An isoleucine sits on a strand of the target, with acidic residues around it and a helix alongside. It marks the site that a nanobody is modeled against, on a DUF5615 domain-containing protein from Rhizobium rhizogenes. Every structure here is computed, and every change in binding is a model's estimate rather than a measurement.

Target sequence: MKLLVDECLSPQLAQRARDAGFGESSHVTWMNKAGWKDWELKGFILEGDWTFVTINSVDFRGPRSNPGSSGEYAGVDLHAGLICFNAPDGIRRDAQLEMLDAAIQIIEEHGGEIINMLIEVTLEDDGIEAQIFSLPPQELD

Starting nanobody: QVQLVETGGGLVQPGGSLRLSCTASGFNFDIWNMTWYRQAPGKQRELVAVIRARSRSANYTDSVRGRFTISRDNTKNMVYLQMNSLKPEDTAVYYCNVGGLDSWGQGTQVTVSS

A model of the two together, with the target as the first chain:
Amino acid sequence: MKLLVDECLSPQLAQRARDAGFGESSHVTWMNKAGWKDWELKGFILEGDWTFVTINSVDFRGPRSNPGSSGEYAGVDLHAGLICFNAPDGIRRDAQLEMLDAAIQIIEEHGGEIINMLIEVTLEDDGIEAQIFSLPPQELD
Amino acid sequence: QVQLVETGGGLVQPGGSLRLSCTASGFNFDIWNMTWYRQAPGKQRELVAVIRARSRSANYTDSVRGRFTISRDNTKNMVYLQMNSLKPEDTAVYYCNVGGLDSWGQGTQVTVSS
């Protein structure tokens, strides 16, 4: 598994992921993809089997109230997983690292595999909550 | 791996009190919001209370507000639920949980019966 960290998140998240055992993890700016449109970046993400890490992203994750109901992953049959942070604008690097550590905790508890899954990591006030969902969402009933 | 151990349940009369404890390990307790859930026989698990990681602010489901108090001790990796003015409808297995993760202990039985 290798994590690709979105442009708006600290590159130190990529290093933290490498230190945690995801040795091929990277950052969008390190891959020379800064400023790419979402559909271009999606193509790169899927072709390379990247687990993508983003924040507050309606364009990738869909609406926070109904994750995966829309956005770039809604129509994707096979992907290596999406990690979406939910936090107030301008969160500091230390909070981003704590949220990444929480996502890694979920990956490990899920058996180290998040194929076709969405991890939602939420900074609620000053503490973390997290959940994992199917992406695209599976039909209920 | 996340481990959660609930204790302090028992049989109590209506109007009585109990104090539940949860010992947590296998994760960084200090950064996670912690919750108590309960599940009565034949019903879905329902939220009871949440306590924030650092501010210690708490939220409660309406049916327990004013009667239950959630607290935490980050130095001991423990969460507590003080339950006062207990009612028969509070009868359930009580579980603590870390931030909504799908990792559960065995829970502790609370039975409120005259």

Numbering runs sequentially along each chain, not by an antibody scheme. The isoleucine is target I128, which follows the loop residues D125 and D126, and the helix carries E98 through E109. The starting design is the first running best.

Trial 1. R54Q in CDR2, when placed in the running best, shifts predicted binding very unfavorably. Binder R54 forms a salt bridge with target E98, packs on target D126 and hydrogen-bonds to it through the backbone. With glutamine, the model finds no reliable placement for the binder. The lost positive charge is a likely cause.

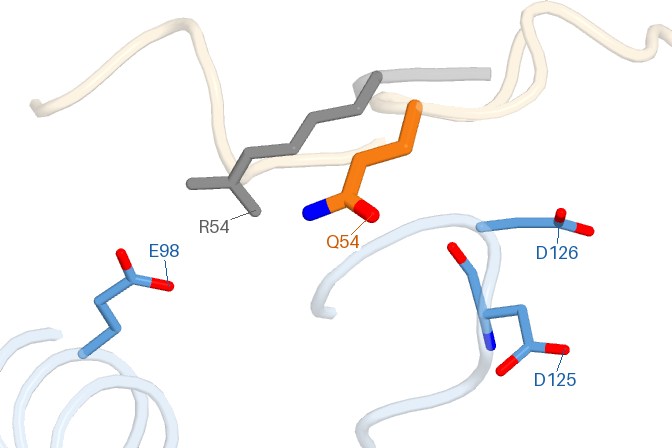
R54Q near target E98, D125 and D126, with the old side chain gray, the new one orange and target residues blue. The close-ups each come from a single predicted structure, whose polar contacts are dashed; the text goes by what most predictions agree on, which may be fewer bonds.

Trial 2. What is modeled here is G100P in CDR3, and it appears to impair binding severely. Binder G100 only grazes target A130 and Q131, and the variant has no dependable pose. Proline restricts the backbone and lacks an amide hydrogen, which may disturb the loop beside the target's strand.

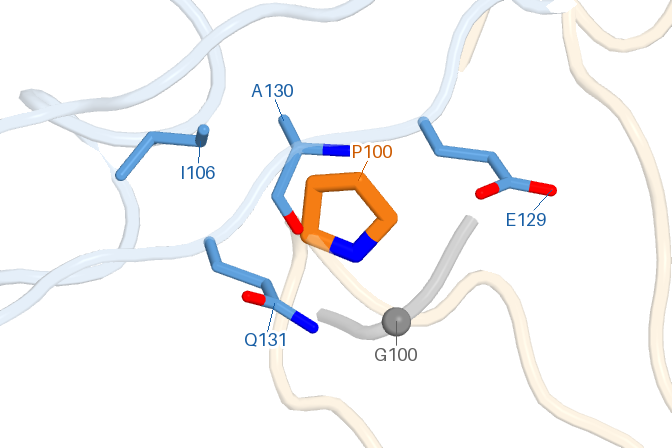
G100P, laid onto the earlier design's pose, with target I106, E129, A130 and Q131.

Trial 3. With W32D in CDR1, the binder is predicted to bind far more weakly than the running best. Binder W32 packs on target A102, I128, E129 and A130, spanning helix and strand. The aspartate variant cannot be placed with confidence, plausibly because a small acid replaces a broad ring on an already acidic surface.

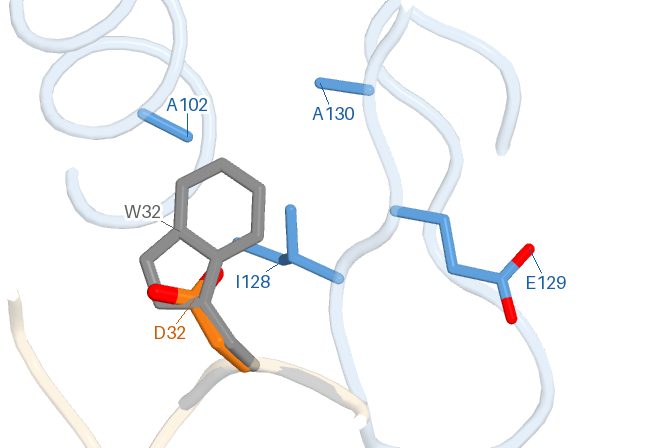
W32D, laid onto the earlier design's pose, with target A102, I128, E129 and A130.

Trial 4. S55N in CDR2, compared with the running best, produces looser predicted binding. Binder S55 hydrogen-bonds through its backbone to target D126, whereas the asparagine variant's pose is uncertain. Any side chain could in principle keep that bond, so serine's small size may be what suits this turn.

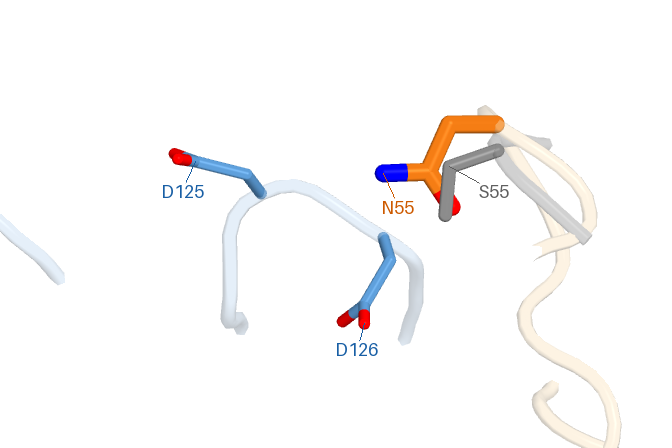
S55N with target D125 and D126.

Trial 5. W32F, placed in the running best, moves computed binding sharply in the unfavorable direction. Tryptophan's contacts with target A102 and I128 through A130 give way to an unsettled complex. Phenylalanine is aromatic too, so the size of the ring system seems to matter.

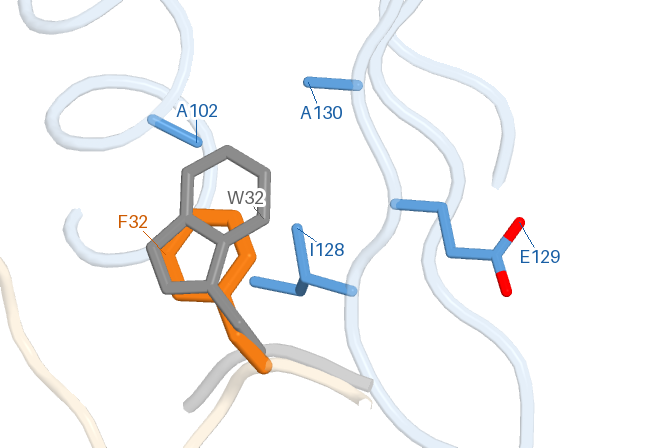
W32F with target A102, I128, E129 and A130.

Trial 6. Modeling A53L in CDR2 suggests that it greatly impairs binding. Binder A53 lightly brushes target D126 and G127, and leucine yields no trustworthy pose. There may be too little room for a bulky group against this loop.

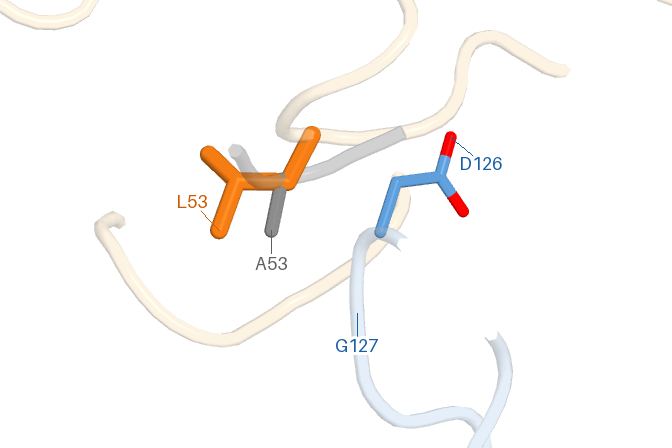
A53L with target D126 and G127.

Trial 7. With G99S in CDR3, the binder is expected to bind about as strongly as the running best. Binder G99 makes a backbone-to-backbone hydrogen bond with target A130. Serine hardly touches that residue, but binder G100 takes over the bond. Binder F27 gains packing on target Q105, and binder W32 trades target E129 for I106. These changes seem to cancel, and the substitution is not kept.

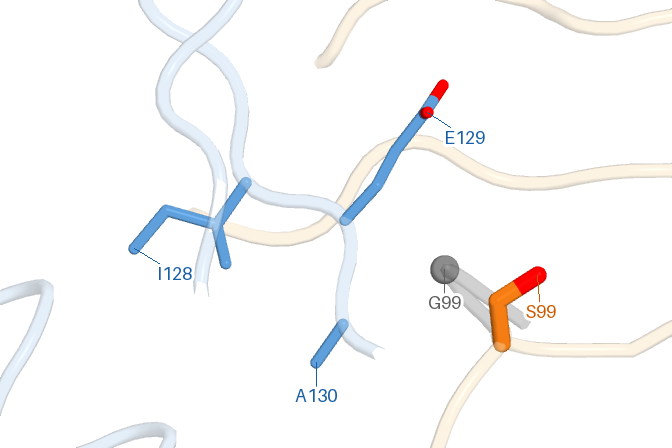
G99S with target I128, E129 and A130.

Trial 8. L101G in CDR3 produces much looser predicted binding than the running best. Binder L101 packs on target I106 and A130, and without its side chain the model cannot settle the complex. Leucine probably anchors CDR3 on this nonpolar patch.

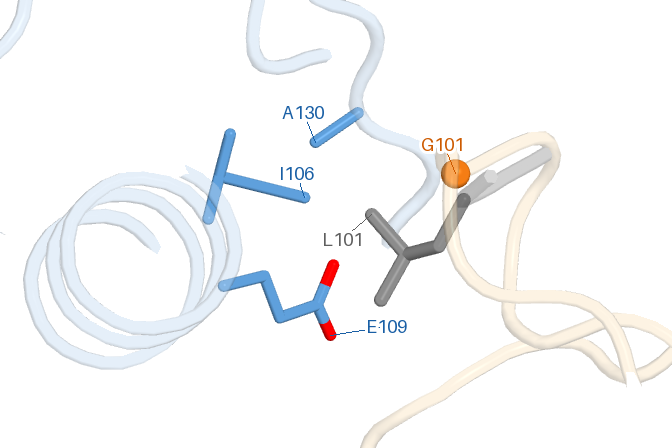
L101G with target I106, E109 and A130.

Trial 9. Placing S55E in the running best shifts predicted binding unfavorably. Serine's backbone bond to target D126 is replaced by no dependable arrangement. Glutamate could be repelled by target D125 and D126, but neutral asparagine also fares worse, so size is the simpler shared explanation.

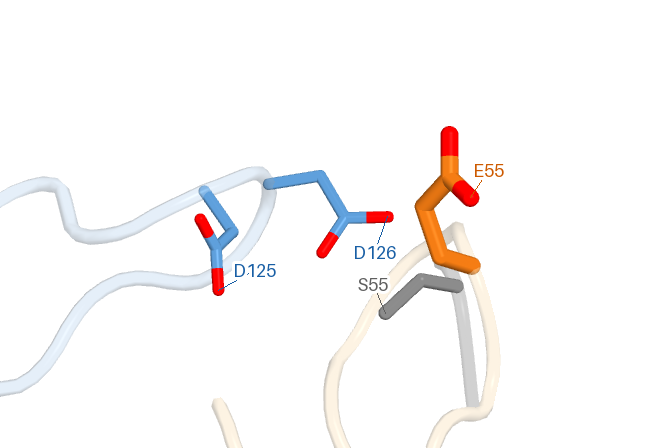
S55E with target D125 and D126.

Trial 10. R54V, as modeled, appears to impair binding badly. Valine cannot reproduce arginine's salt bridge to target E98, and no convincing pose emerges. As with glutamine, removing the charge between target E98 and D126 seems costly.

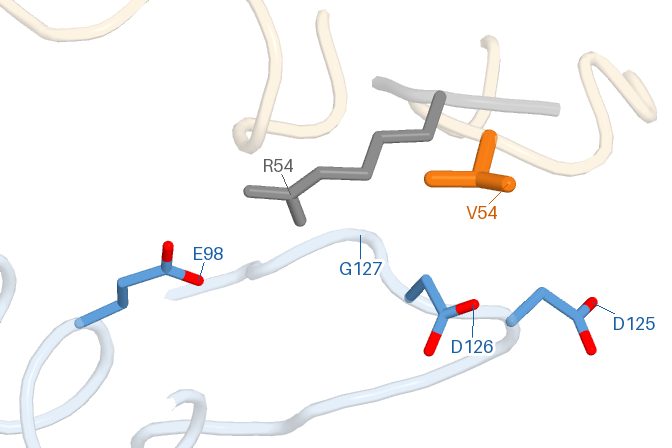
R54V with target E98, D125, D126 and G127.

Trial 11. With N28R in CDR1, the binder is predicted to bind more strongly than the running best. Binder N28 has no consistent target contact, while arginine forms salt bridges with target E98 and D101. Binder F27 and W32 also gain packing on target Q105. The new charge lies near target R16, but the gains apparently outweigh that repulsion. N28R joins the running best.

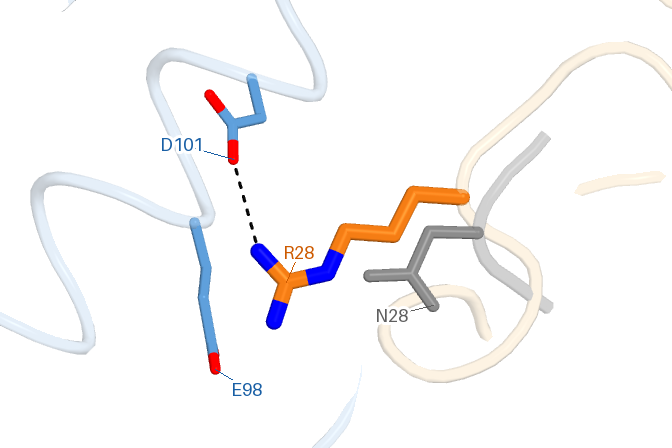
N28R with target E98 and D101.

Trial 12. G100K, compared with the running best, produces tighter computed binding. Where glycine merely skims target A130 and Q131, lysine packs along target E129 and forms a salt bridge with it. A flexible, positive side chain likely suits this acidic strand position, without proline's constraint on the backbone. G100K is carried forward alongside N28R.

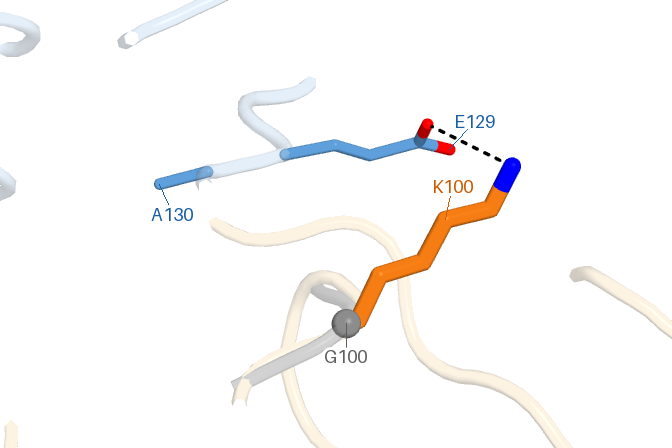
G100K with target E129 and A130.

Trial 13. I31L in CDR1, when placed in the running best, changes predicted binding for the worse. Binder I31 packs on target E98 and I128 and shares a backbone hydrogen bond with I128. Leucine keeps that bond and the E98 contact but loses the packing on I128, and binder R28 loses its salt bridge to target E98. Moving the side chain's branch point seems to spoil the local fit.

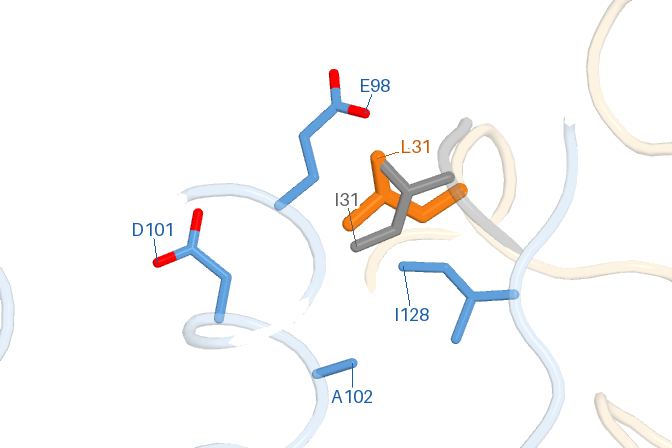
I31L with target E98, D101, A102 and I128.

Trial 14. The model next receives I31V, which appears to impair binding. Valine retains isoleucine's contacts with target E98 and I128, including the backbone bond. Binder R28, however, moves away from target R16 and loses its salt bridge to target D101. Both substitutions at position 31 cost R28 a bridge, suggesting that isoleucine's exact shape helps position it.

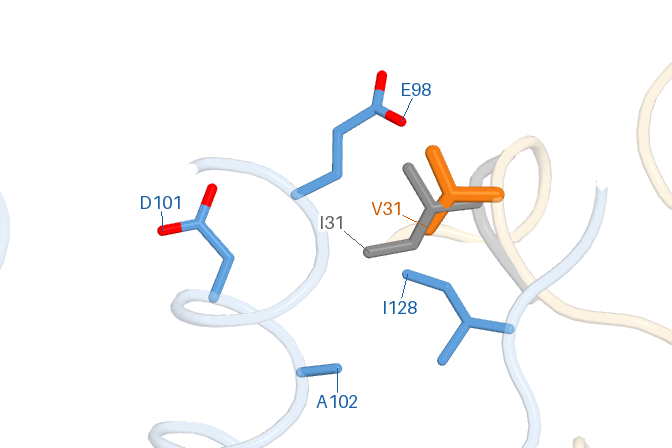
I31V with target E98, D101, A102 and I128.

Trial 15. W32F is evaluated again, now with R28 and K100 present, and this binder is predicted to bind far more weakly than the running best. Phenylalanine packs on target A102 and I128 but loses tryptophan's contacts with E129 and A130. The smaller ring apparently covers too little of the strand.

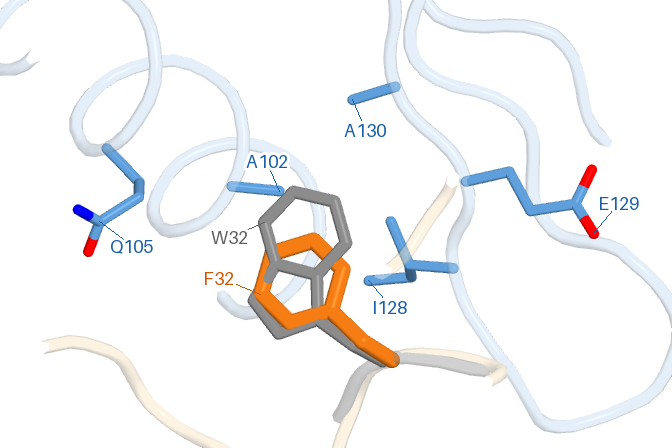
W32F with target A102, Q105, I128, E129 and A130.

Trial 16. R54K, set against the running best, produces tighter predicted binding. At this stage binder R54 bridges to target E98 and packs on target D126, but lacks its earlier backbone bond. Lysine keeps both contacts and restores the bond, and binder A53 adds its own backbone bond to D126. Unlike glutamine and valine, lysine preserves the charge, and its slimmer tip may let the loop sit better. R54K is kept.

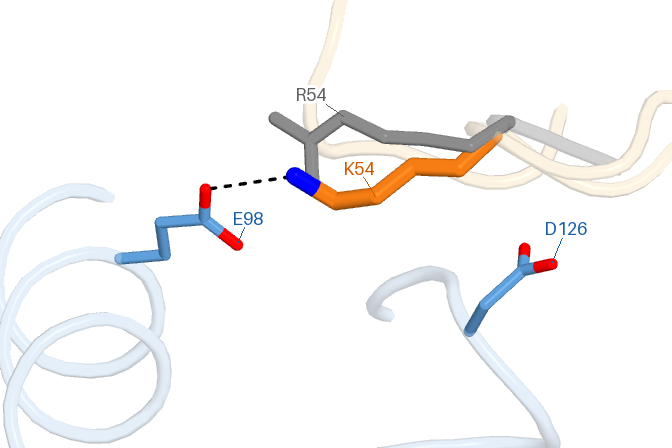
R54K with target E98 and D126.

Trial 17. W32K, placed in the running best, shifts predicted binding very unfavorably. Tryptophan's packing on target A102 and I128 through A130 gives way to an unreliable pose. As with aspartate and phenylalanine, the likely problem is the missing broad ring, which a positive charge does not replace.

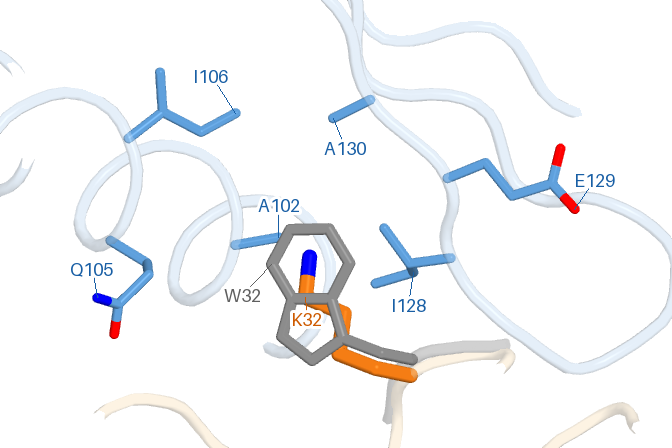
W32K, laid onto the earlier design's pose, with target A102, Q105, I106, I128, E129 and A130.

The best design overall carries N28R, R54K and G100K. Its modeled interface is confident, and its predicted binding is far better than the starting design's.

Final nanobody: QVQLVETGGGLVQPGGSLRLSCTASGFRFDIWNMTWYRQAPGKQRELVAVIRAKSRSANYTDSVRGRFTISRDNTKNMVYLQMNSLKPEDTAVYYCNVGKLDSWGQGTQVTVSS

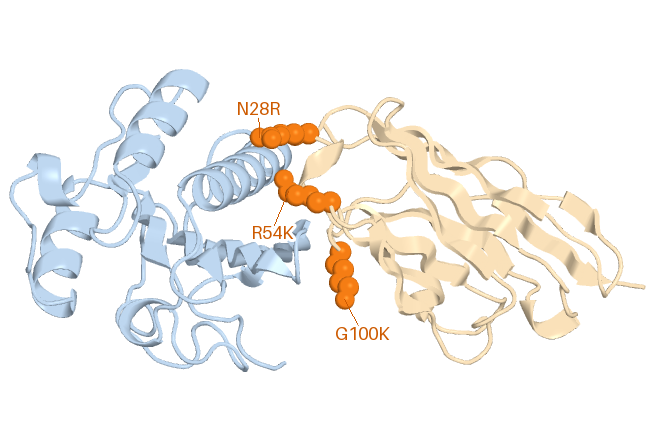
The final complex, with the target pale blue, the binder pale orange and the side chains that differ from the start as orange spheres.

For this target, the predictions favor a closely fitted nonpolar core ringed by positive charges. The core needs tryptophan at binder position 32 across target A102 and the strand, isoleucine at 31 against target I128, and a nonpolar side chain such as leucine at 101 on target I106 and A130. Binder I31, N33 and G99 form backbone hydrogen bonds with the strand, although N33 is never varied.

Around that core, the predictions favor arginine at binder position 28 for target E98 and D101, lysine at 54 for target E98 and D126, and lysine at 100 for target E129. Small residues suit positions 53 and 55 beside target D126. They argue against replacing W32, even with another aromatic or a positive residue, and against reshaping I31, stripping the side chain from 101, neutralizing 54, enlarging 53 or 55, or putting proline at 100.